# Designing a nanobody against the molybdopterin synthase sulfur carrier subunit

The site on this bacterial protein, the sulfur carrier subunit of molybdopterin synthase, poses a problem of mixed chemistry. Aromatic and aliphatic side chains on its strands lie beside a strongly acidic loop. A binder has to cover the nonpolar surface without stranding nearby carboxylates or backbone groups away from water and hydrogen-bond partners.

Target sequence: MKINLIFYAVLQETISEDPLLLEVKKDCTAEQVLELLAEKFPQAAPILKSTRLANEDEYVGKQTLLIEGAEYCLIPPVSGG

Starting nanobody (VHH): QVQLQESGGGLVQPGGSLRLSCAASGSISPLSEVGWYRQAPGKQREPVAISDIFGRTTYAEPVKGRFTISRDNAQNKVYLQMNSLKPEDTAVYYCWLYKILRRTESWGQGTQVTVSS

Predicted starting complex, target first:
């Protein structure tokens, strides 16, 4: 199944400023997407450990199944400053 | 589409204070950046104060230490506290909201602030 990923803040610099279309397995969870991204982008792996997915309205739980064709924003941890 | 309505502008003497309010017609999502821009006569609209989704604030240099942005997501409001006002702060002030997932902006109609003796 395909999902669209939008990167925020430092993730734009370490992964992409543009949306990423990602093909994932059926019944993929938010946590599994974060693991896949850490494998594809090792430079972002430390940040991704504390990154959360969010949809238009709210943050998505780690075990939540993602929806085909949906858009999700990756929100990194707050840095000091 | 979120609709924004500013209030609290007016005429004030130099050194005075004003508090601007911005009411949003819908929920202000936690995934929204909010802010205030201003446009003085004959100038382009410029940022004054921005609050990101983490609540971190950025201020234009001329207003640092004098202006404070805040937001109340429960009441769908954004505020700008303006202290130690100067004639140079005279402008139309616009509320601004940016939805980061949709990459869309929303603007208020503006409220006039005039700082004059």
């Amino acid at each position: 199944m395909k999902i669209n990923l939008i990167f925020y803040a430092v993730l734009q610099e370490t992964i992409s400023e543009d949306p990423l279309l990602l093909e994932v397995k059926k019944d993929c969870t938010a946590e599994q997407v974060l693991e896949l991204l850490a494998e594809k982008f090792p430079q972002a792996a430390p940040i991704l450990k504390s990154t959360r997915l969010a949809n238009e309205d709210e943050y998505v739980g780690k075990q939540t199944l993602l929806i085909e064709g949906a858009e999700y924003c990756l929100i990194p941890p707050v840095s000091g400053g | 589409q979120v609709q924004l309505q500013e209030s609290g502008g007016g005429l004030v003497q130099p050194g005075g204070s004003l508090r601007l309010s911005c009411a949003a017609s819908g929920s202000i999502s936690p995934l929204s950046e909010v802010g205030w821009y201003r446009q003085a006569p004959g100038k382009q609209r410029e940022p004054v104060a921005i609050s990101d989704i983490f609540g971190r604030t950025t201020y234009a240099e001329p207003v640092k230490g004098r202006f404070t942005i805040s937001r109340d997501n429960a009441q769908n409001k954004v505020y700008l506290q303006m202290n130690s006002l100067k004639p140079e702060d005279t402008a139309v002030y616009y509320c601004w909201l940016y939805k980061i997932l949709r990459r869309t902006e929303s603007w208020g109609q503006g409220t006039q602030v005039t700082v004059s003796s």

All structures and outcomes here are predictions from a structural model, plausible but untested by experiment. Residues are numbered sequentially along each chain, without an antibody numbering scheme. Every edit is in the nanobody, and each mutant is compared with the template, the best design up to that point.

## 1. p.Ile53Arg + p.Phe54Trp

This mutant scores below the template. Both original CDR2 residues rest against target Tyr8 and Ile75, and Phe54 also reaches target Pro76 and Val78. The model cannot place the mutant with confidence, so its contacts are unknown. A charge on this nonpolar patch or the bulk of an indole could be responsible, but the two edits cannot be separated.

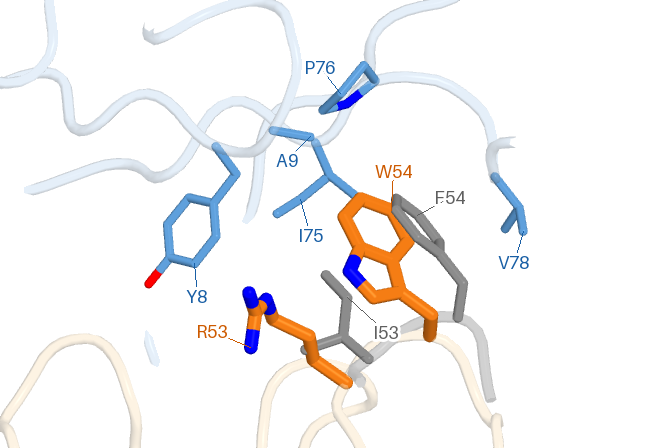
Edits p.Ile53Arg + p.Phe54Trp near target Tyr8, Ile75, Pro76 and Val78, with old side chains gray, new ones orange and target residues blue. These views use one predicted model apiece and draw its polar contacts as dashes; the text goes by what most predictions agree on, which may be fewer bonds.

## 2. p.Pro30Arg

The calculation favors this edit, and the mutant becomes the template. In CDR1, proline only grazes target Asp57, whereas arginine lies against target Tyr59. A long side chain with a flat guanidinium group suits an aromatic neighbor, which may explain the gain. Positive charge could also help near the acidic loop, although no salt bridge appears.

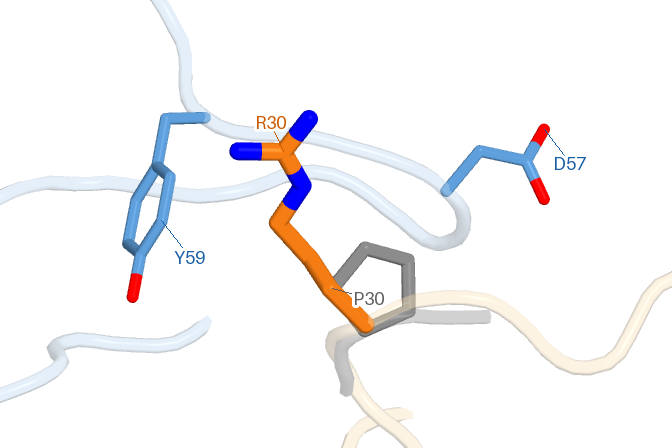
Edit p.Pro30Arg with target Asp57 and Tyr59.

## 3. p.Asp52Thr

Threonine here scores far below the template. The original CDR2 aspartate makes only marginal contact with target Tyr8, yet the mutant has no reliable modelled placement. The contacts do not explain so large a loss. One possibility is that Asp52 shapes the loop that presents nanobody Ile53 and Phe54.

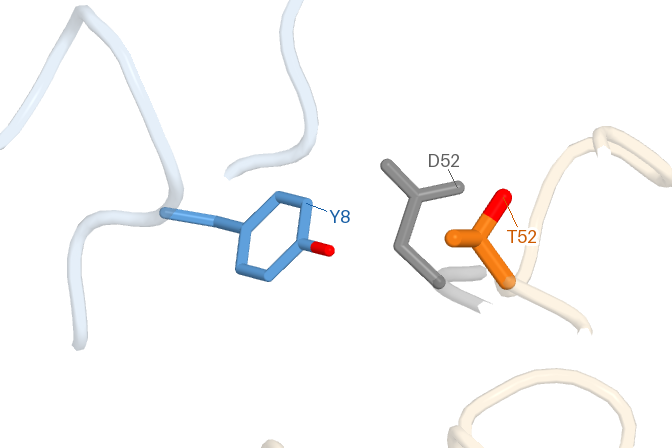
Edit p.Asp52Thr beside target Tyr8.

## 4. p.Leu101His

The mutant is disfavored by the calculation. Leu101, in CDR3, lies against target Glu56, Glu71, Tyr72 and Cys73. Histidine keeps both glutamates, adds target Asn55 and forms a hydrogen bond to the Glu71 backbone, but it leaves Tyr72 and Cys73. Elsewhere, nanobody Glu33 loses its packing against target Tyr8. The new polar bond seems a poor exchange for leucine's nonpolar fit against the strand.

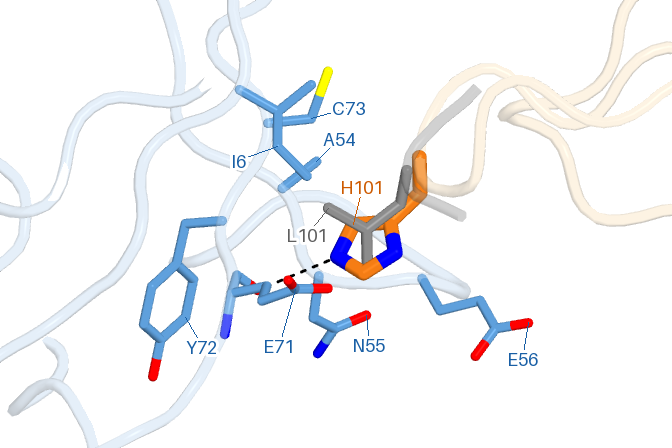
Edit p.Leu101His among target Asn55, Glu56, Glu71, Tyr72 and Cys73.

## 5. p.Leu31Met

Methionine scores above leucine and is carried forward. The CDR1 leucine touches target Ala54, Asp57, Glu58 and Ile75; methionine retains these and adds target Glu56 and Tyr59. Its longer, unbranched side chain probably follows the surface between the acidic loop and the strands more closely while remaining nonpolar.

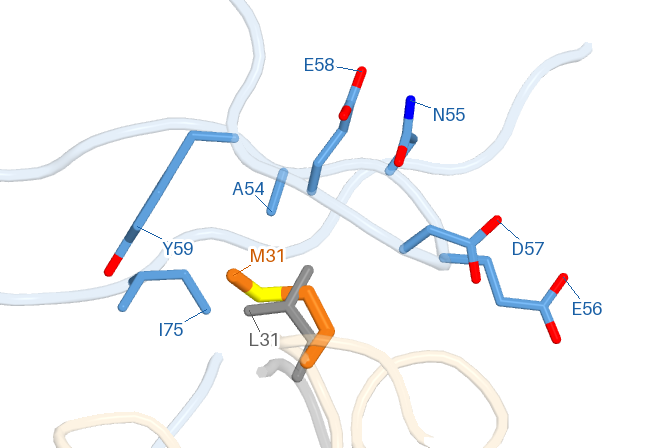
Edit p.Leu31Met with target Ala54, Glu56, Asp57, Glu58, Tyr59 and Ile75.

## 6. p.Ser29Arg

The calculation disfavors this mutant. Ser29, in CDR1, hydrogen-bonds to the backbone of target Glu56 and touches target Asp57. Arginine contacts both and makes a salt bridge with Asp57, but gives up that hydrogen bond. Nanobody Met31 gains a backbone bond to Glu56, while nanobody Arg103 loses its bonds to the backbone of target Phe7 and Glu17. A salt bridge that must compete with water may be worth less than the short bond it replaces.

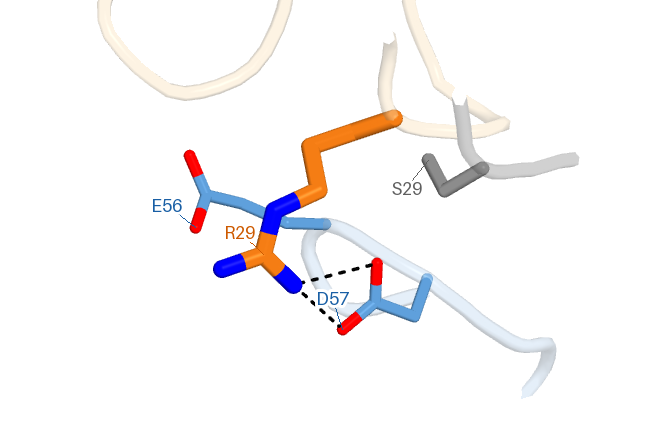
Edit p.Ser29Arg next to target Glu56 and Asp57.

## 7. p.Leu101Asn

This edit is strongly disfavored. Like histidine, asparagine touches target Asn55 and Glu56 and hydrogen-bonds to the Glu71 backbone. It abandons leucine's contacts with target Ile6, Tyr72 and Cys73. Nanobody Lys99 gains a salt bridge with target Glu56, but nanobody Arg103 loses its bond to the target Phe7 backbone. Both polar replacements suggest that this CDR3 position needs hydrocarbon against the strands.

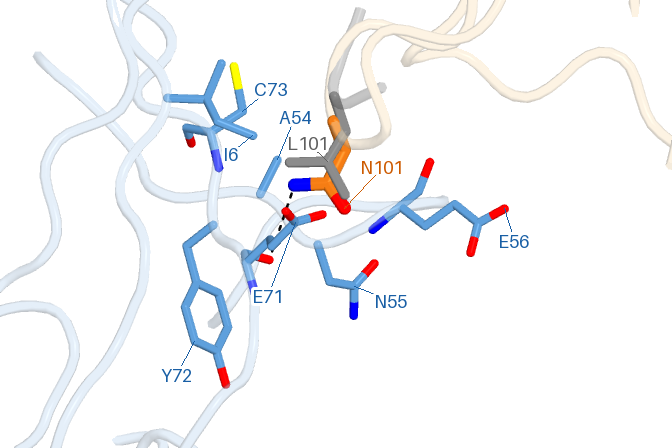
Edit p.Leu101Asn with target Ile6, Asn55, Glu56, Glu71, Tyr72 and Cys73.

## 8. p.Phe54Leu + p.Ile100Leu

Together these edits score far below the template. In CDR2, Leu54 keeps target Tyr8 and Val78 but no longer reaches Ile75. In CDR3, Leu100 keeps target Tyr8 but loses Cys73. The salt bridge to target Glu71 also passes from nanobody Arg102 to Arg103, which lets go of the target Phe7 backbone. Both edits preserve hydrophobicity, so shape is the likely problem, though this mutant cannot show which matters more.

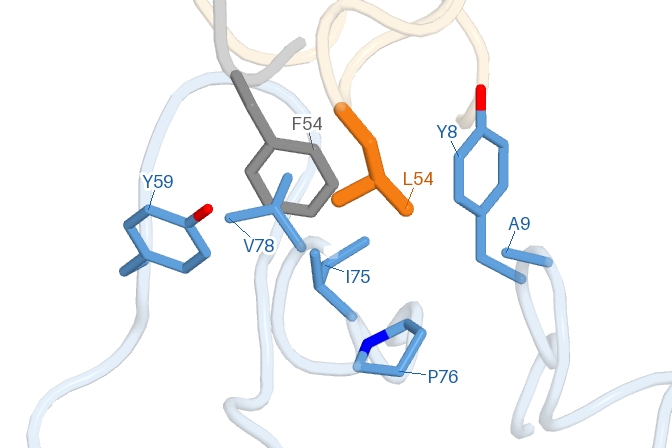
Edit p.Phe54Leu with target Tyr8, Ile75, Pro76 and Val78.

## 9. p.Phe54Asn + p.Arg102Asn

The calculation strongly disfavors the pair. In the template, Phe54 covers target Tyr8, Ile75 and Val78, and CDR3 Arg102 forms a salt bridge with target Glu71. The mutant's position on the target is too uncertain to read contacts from. Small neutral amides can supply neither the aromatic surface nor the charge, and either loss could account for the result.

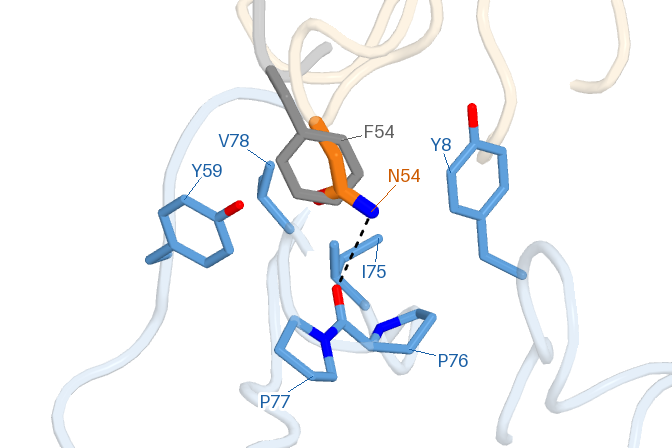
Edit p.Phe54Asn near target Tyr8, Ile75 and Val78.

## 10. p.Ile100Leu

On its own, leucine scores far below isoleucine, although both contact target Tyr8 and Cys73. The differences lie further along CDR3: Arg102 loses its salt bridge with target Glu71, and Arg103 its bonds to the backbone of target Phe7 and Glu17. A new salt bridge from nanobody Lys99 to target Glu56 does not compensate. Isoleucine's β-branch may hold the loop in register. This edit is also enough to produce a loss on the scale of mutant 8, leaving the effect of Leu54 unresolved.

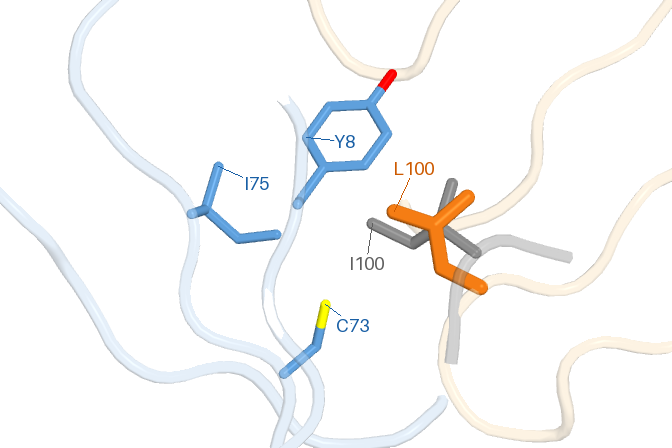
Edit p.Ile100Leu with target Tyr8, Cys73 and Ile75.

## 11. p.Ser29Lys

Lysine is disfavored relative to serine. It keeps contact with target Asp57 and makes a salt bridge to it, but drops the hydrogen bond to the target Glu56 backbone. No other contacts change, making this a cleaner comparison than arginine. At this CDR1 position, a short hydroxyl apparently serves better than a long, flexible cation.

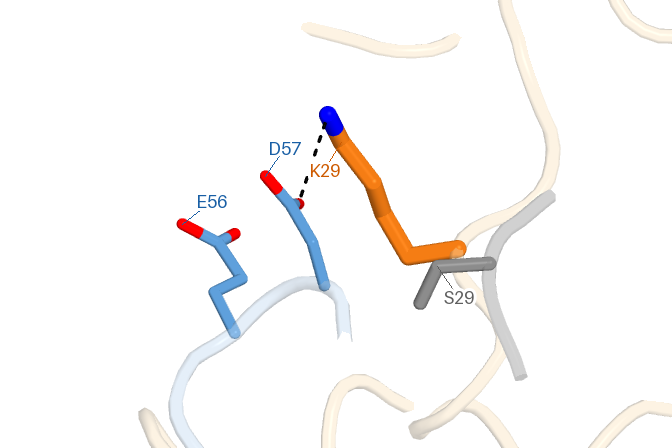
Edit p.Ser29Lys next to target Glu56 and Asp57.

## 12. p.Phe54Leu + p.Ile100Met

The mutant falls far below the template. The original residues meet at target Tyr8, with Phe54 extending to Ile75 and Val78, and Ile100 to Cys73. With both replaced, the model finds no convincing arrangement of the complex. Losing a rigid ring and a β-branch may loosen the fit around Tyr8, but neither edit can be blamed individually.

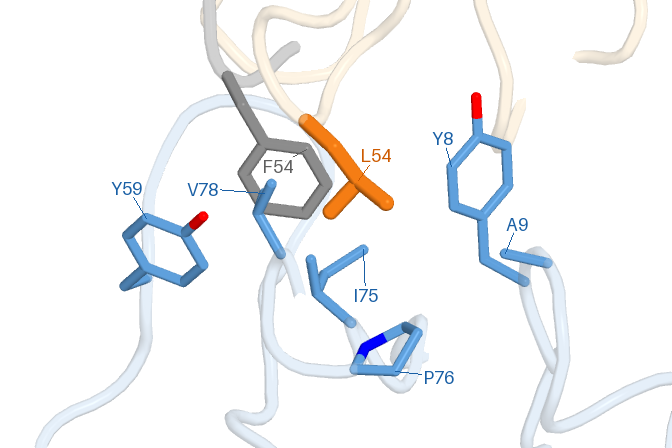
Edit p.Phe54Leu near target Tyr8, Ile75 and Val78.

## 13. p.Arg30Trp + p.Glu33Ile

These CDR1 edits are heavily disfavored by the calculation. Trp30 keeps arginine's contact with target Tyr59, spreads over Ala54, Asp57 and Glu58, and hydrogen-bonds to the backbone of Glu56 and Asp57. Its neighbors give way: nanobody Ser29 loses its hold on the acidic loop, and Met31 trades target Ala54 for Cys73. Meanwhile, Ile33 merely brushes target Tyr8, to which glutamate makes a hydrogen bond. Crowding, the missing bond or both may outweigh tryptophan's extra contacts.

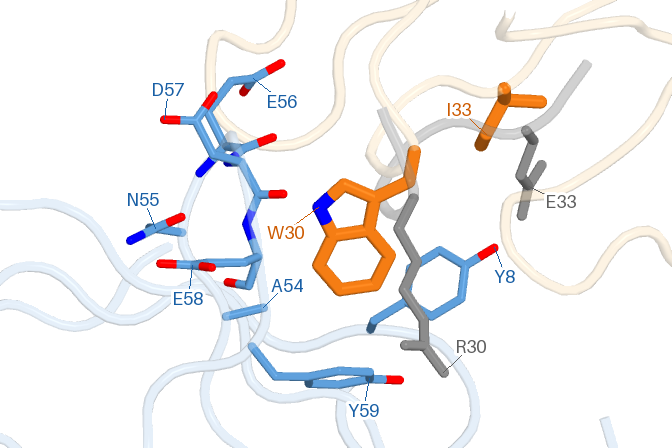
Edits p.Arg30Trp + p.Glu33Ile with target Tyr8 and the stretch from Ala54 to Tyr59.

## 14. p.Ser29Thr + p.Phe54Tyr

This pair scores above the template and replaces it. Thr29 preserves serine's hydrogen bond to the target Glu56 backbone and its contact with Asp57. Tyr54 keeps the ring against target Tyr8, Ile75 and Val78, while adding contact with Pro77 and a hydrogen bond to the Pro76 backbone. Each edit retains the existing chemistry and adds a small group. The new contacts belong to tyrosine, but the gain can be credited only to the pair.

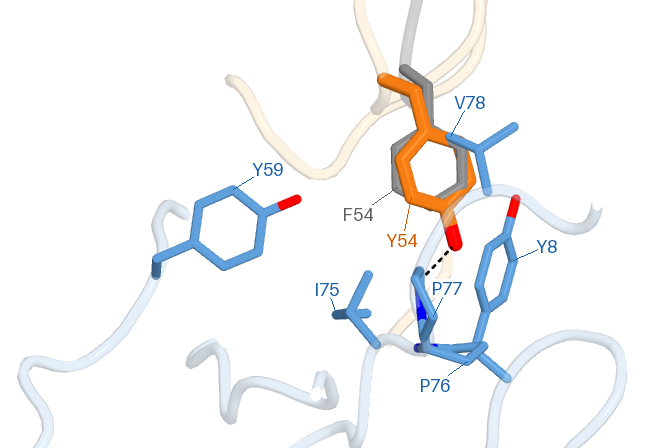
Edit p.Phe54Tyr with target Tyr8, Ile75, Pro76, Pro77 and Val78.

## 15. p.Met31Val

Valine scores far below methionine. It still touches target Glu56 and Asp57, but loses Ala54, Glu58, Tyr59 and Ile75. Neighboring nanobody Arg30 also loses its backbone hydrogen bond with target Asp57. The order of methionine, then leucine, then valine suggests that reach matters at this CDR1 position.

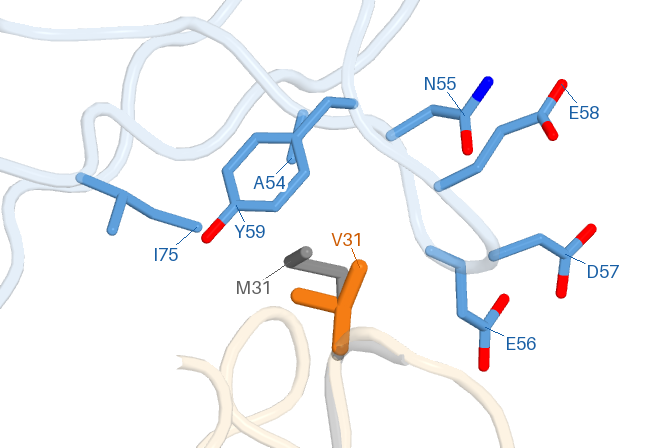
Edit p.Met31Val with target Ala54 through Tyr59 and Ile75.

## 16. p.Ile53Val

The calculation disfavors the shorter side chain. Ile53 spans target Tyr8 and Ile75 from CDR2, whereas valine reaches only Tyr8. In CDR3, Leu101 also loses target Ile6, and Arg103 its bond to the target Phe7 backbone. Removing a single carbon probably leaves the nonpolar patch less well covered.

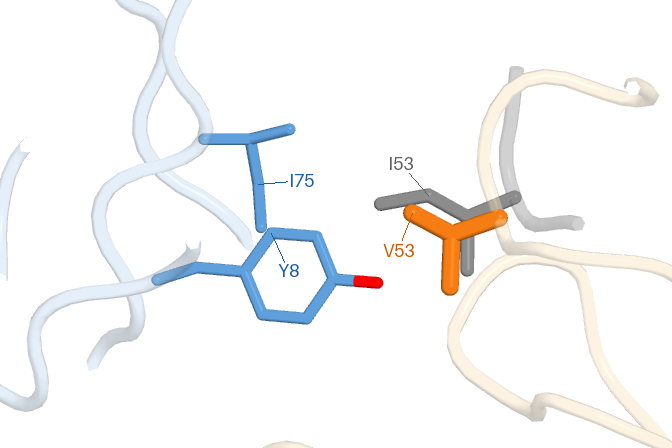
Edit p.Ile53Val with target Tyr8 and Ile75.

## The final design and what the target wants

The best design is mutant 14, which carries p.Ser29Thr + p.Pro30Arg + p.Leu31Met + p.Phe54Tyr. It scores far above the starting nanobody, and its interface is predicted with confidence.

Final nanobody: QVQLQESGGGLVQPGGSLRLSCAASGSITRMSEVGWYRQAPGKQREPVAISDIYGRTTYAEPVKGRFTISRDNAQNKVYLQMNSLKPEDTAVYYCWLYKILRRTESWGQGTQVTVSS

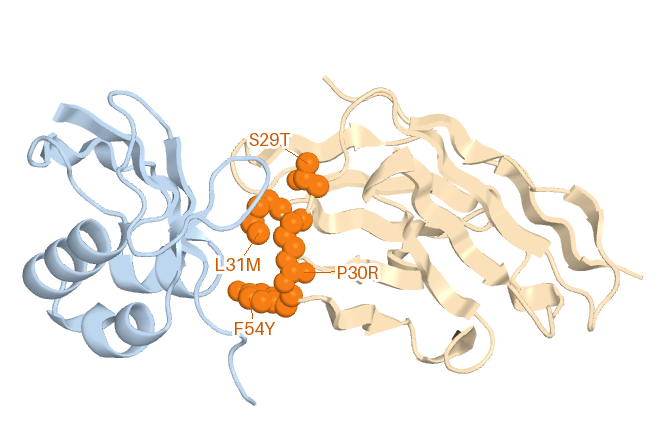
The whole final complex, with the target pale blue, the nanobody pale orange and side chains that differ from the start as orange spheres.

On the strand surface around target Tyr8, Cys73 and Ile75, the predictions favor nonpolar side chains of particular shapes: isoleucine at nanobody positions 53 and 100, and leucine at 101. Nanobody position 54 appears suited to tyrosine, which covers this patch and bonds to the target Pro76 backbone, although no edit there is tested alone. Nanobody Glu33 supplies a hydrogen bond to target Tyr8, and Asp52 is worth keeping despite its scant contact.

Along the acidic loop, the predictions favor a small hydroxyl at nanobody position 29 for the target Glu56 backbone, arginine at 30 against target Tyr59, and a long, flexible methionine at 31. In CDR3, Arg102 pairs with target Glu56 and Glu71, and Arg103 bonds to the backbone of target Phe7 and Glu17. Several disfavored mutants disturb these arginines from a distance.

The changes to avoid, by these predictions, are shortening nanobody residue 31 or 53, moving the branch at 100, making 101 polar, and trading the hydroxyl at 29 for a cation. Despite the site's acidity, a new salt bridge is not enough when it costs close packing or a bond to the target's backbone.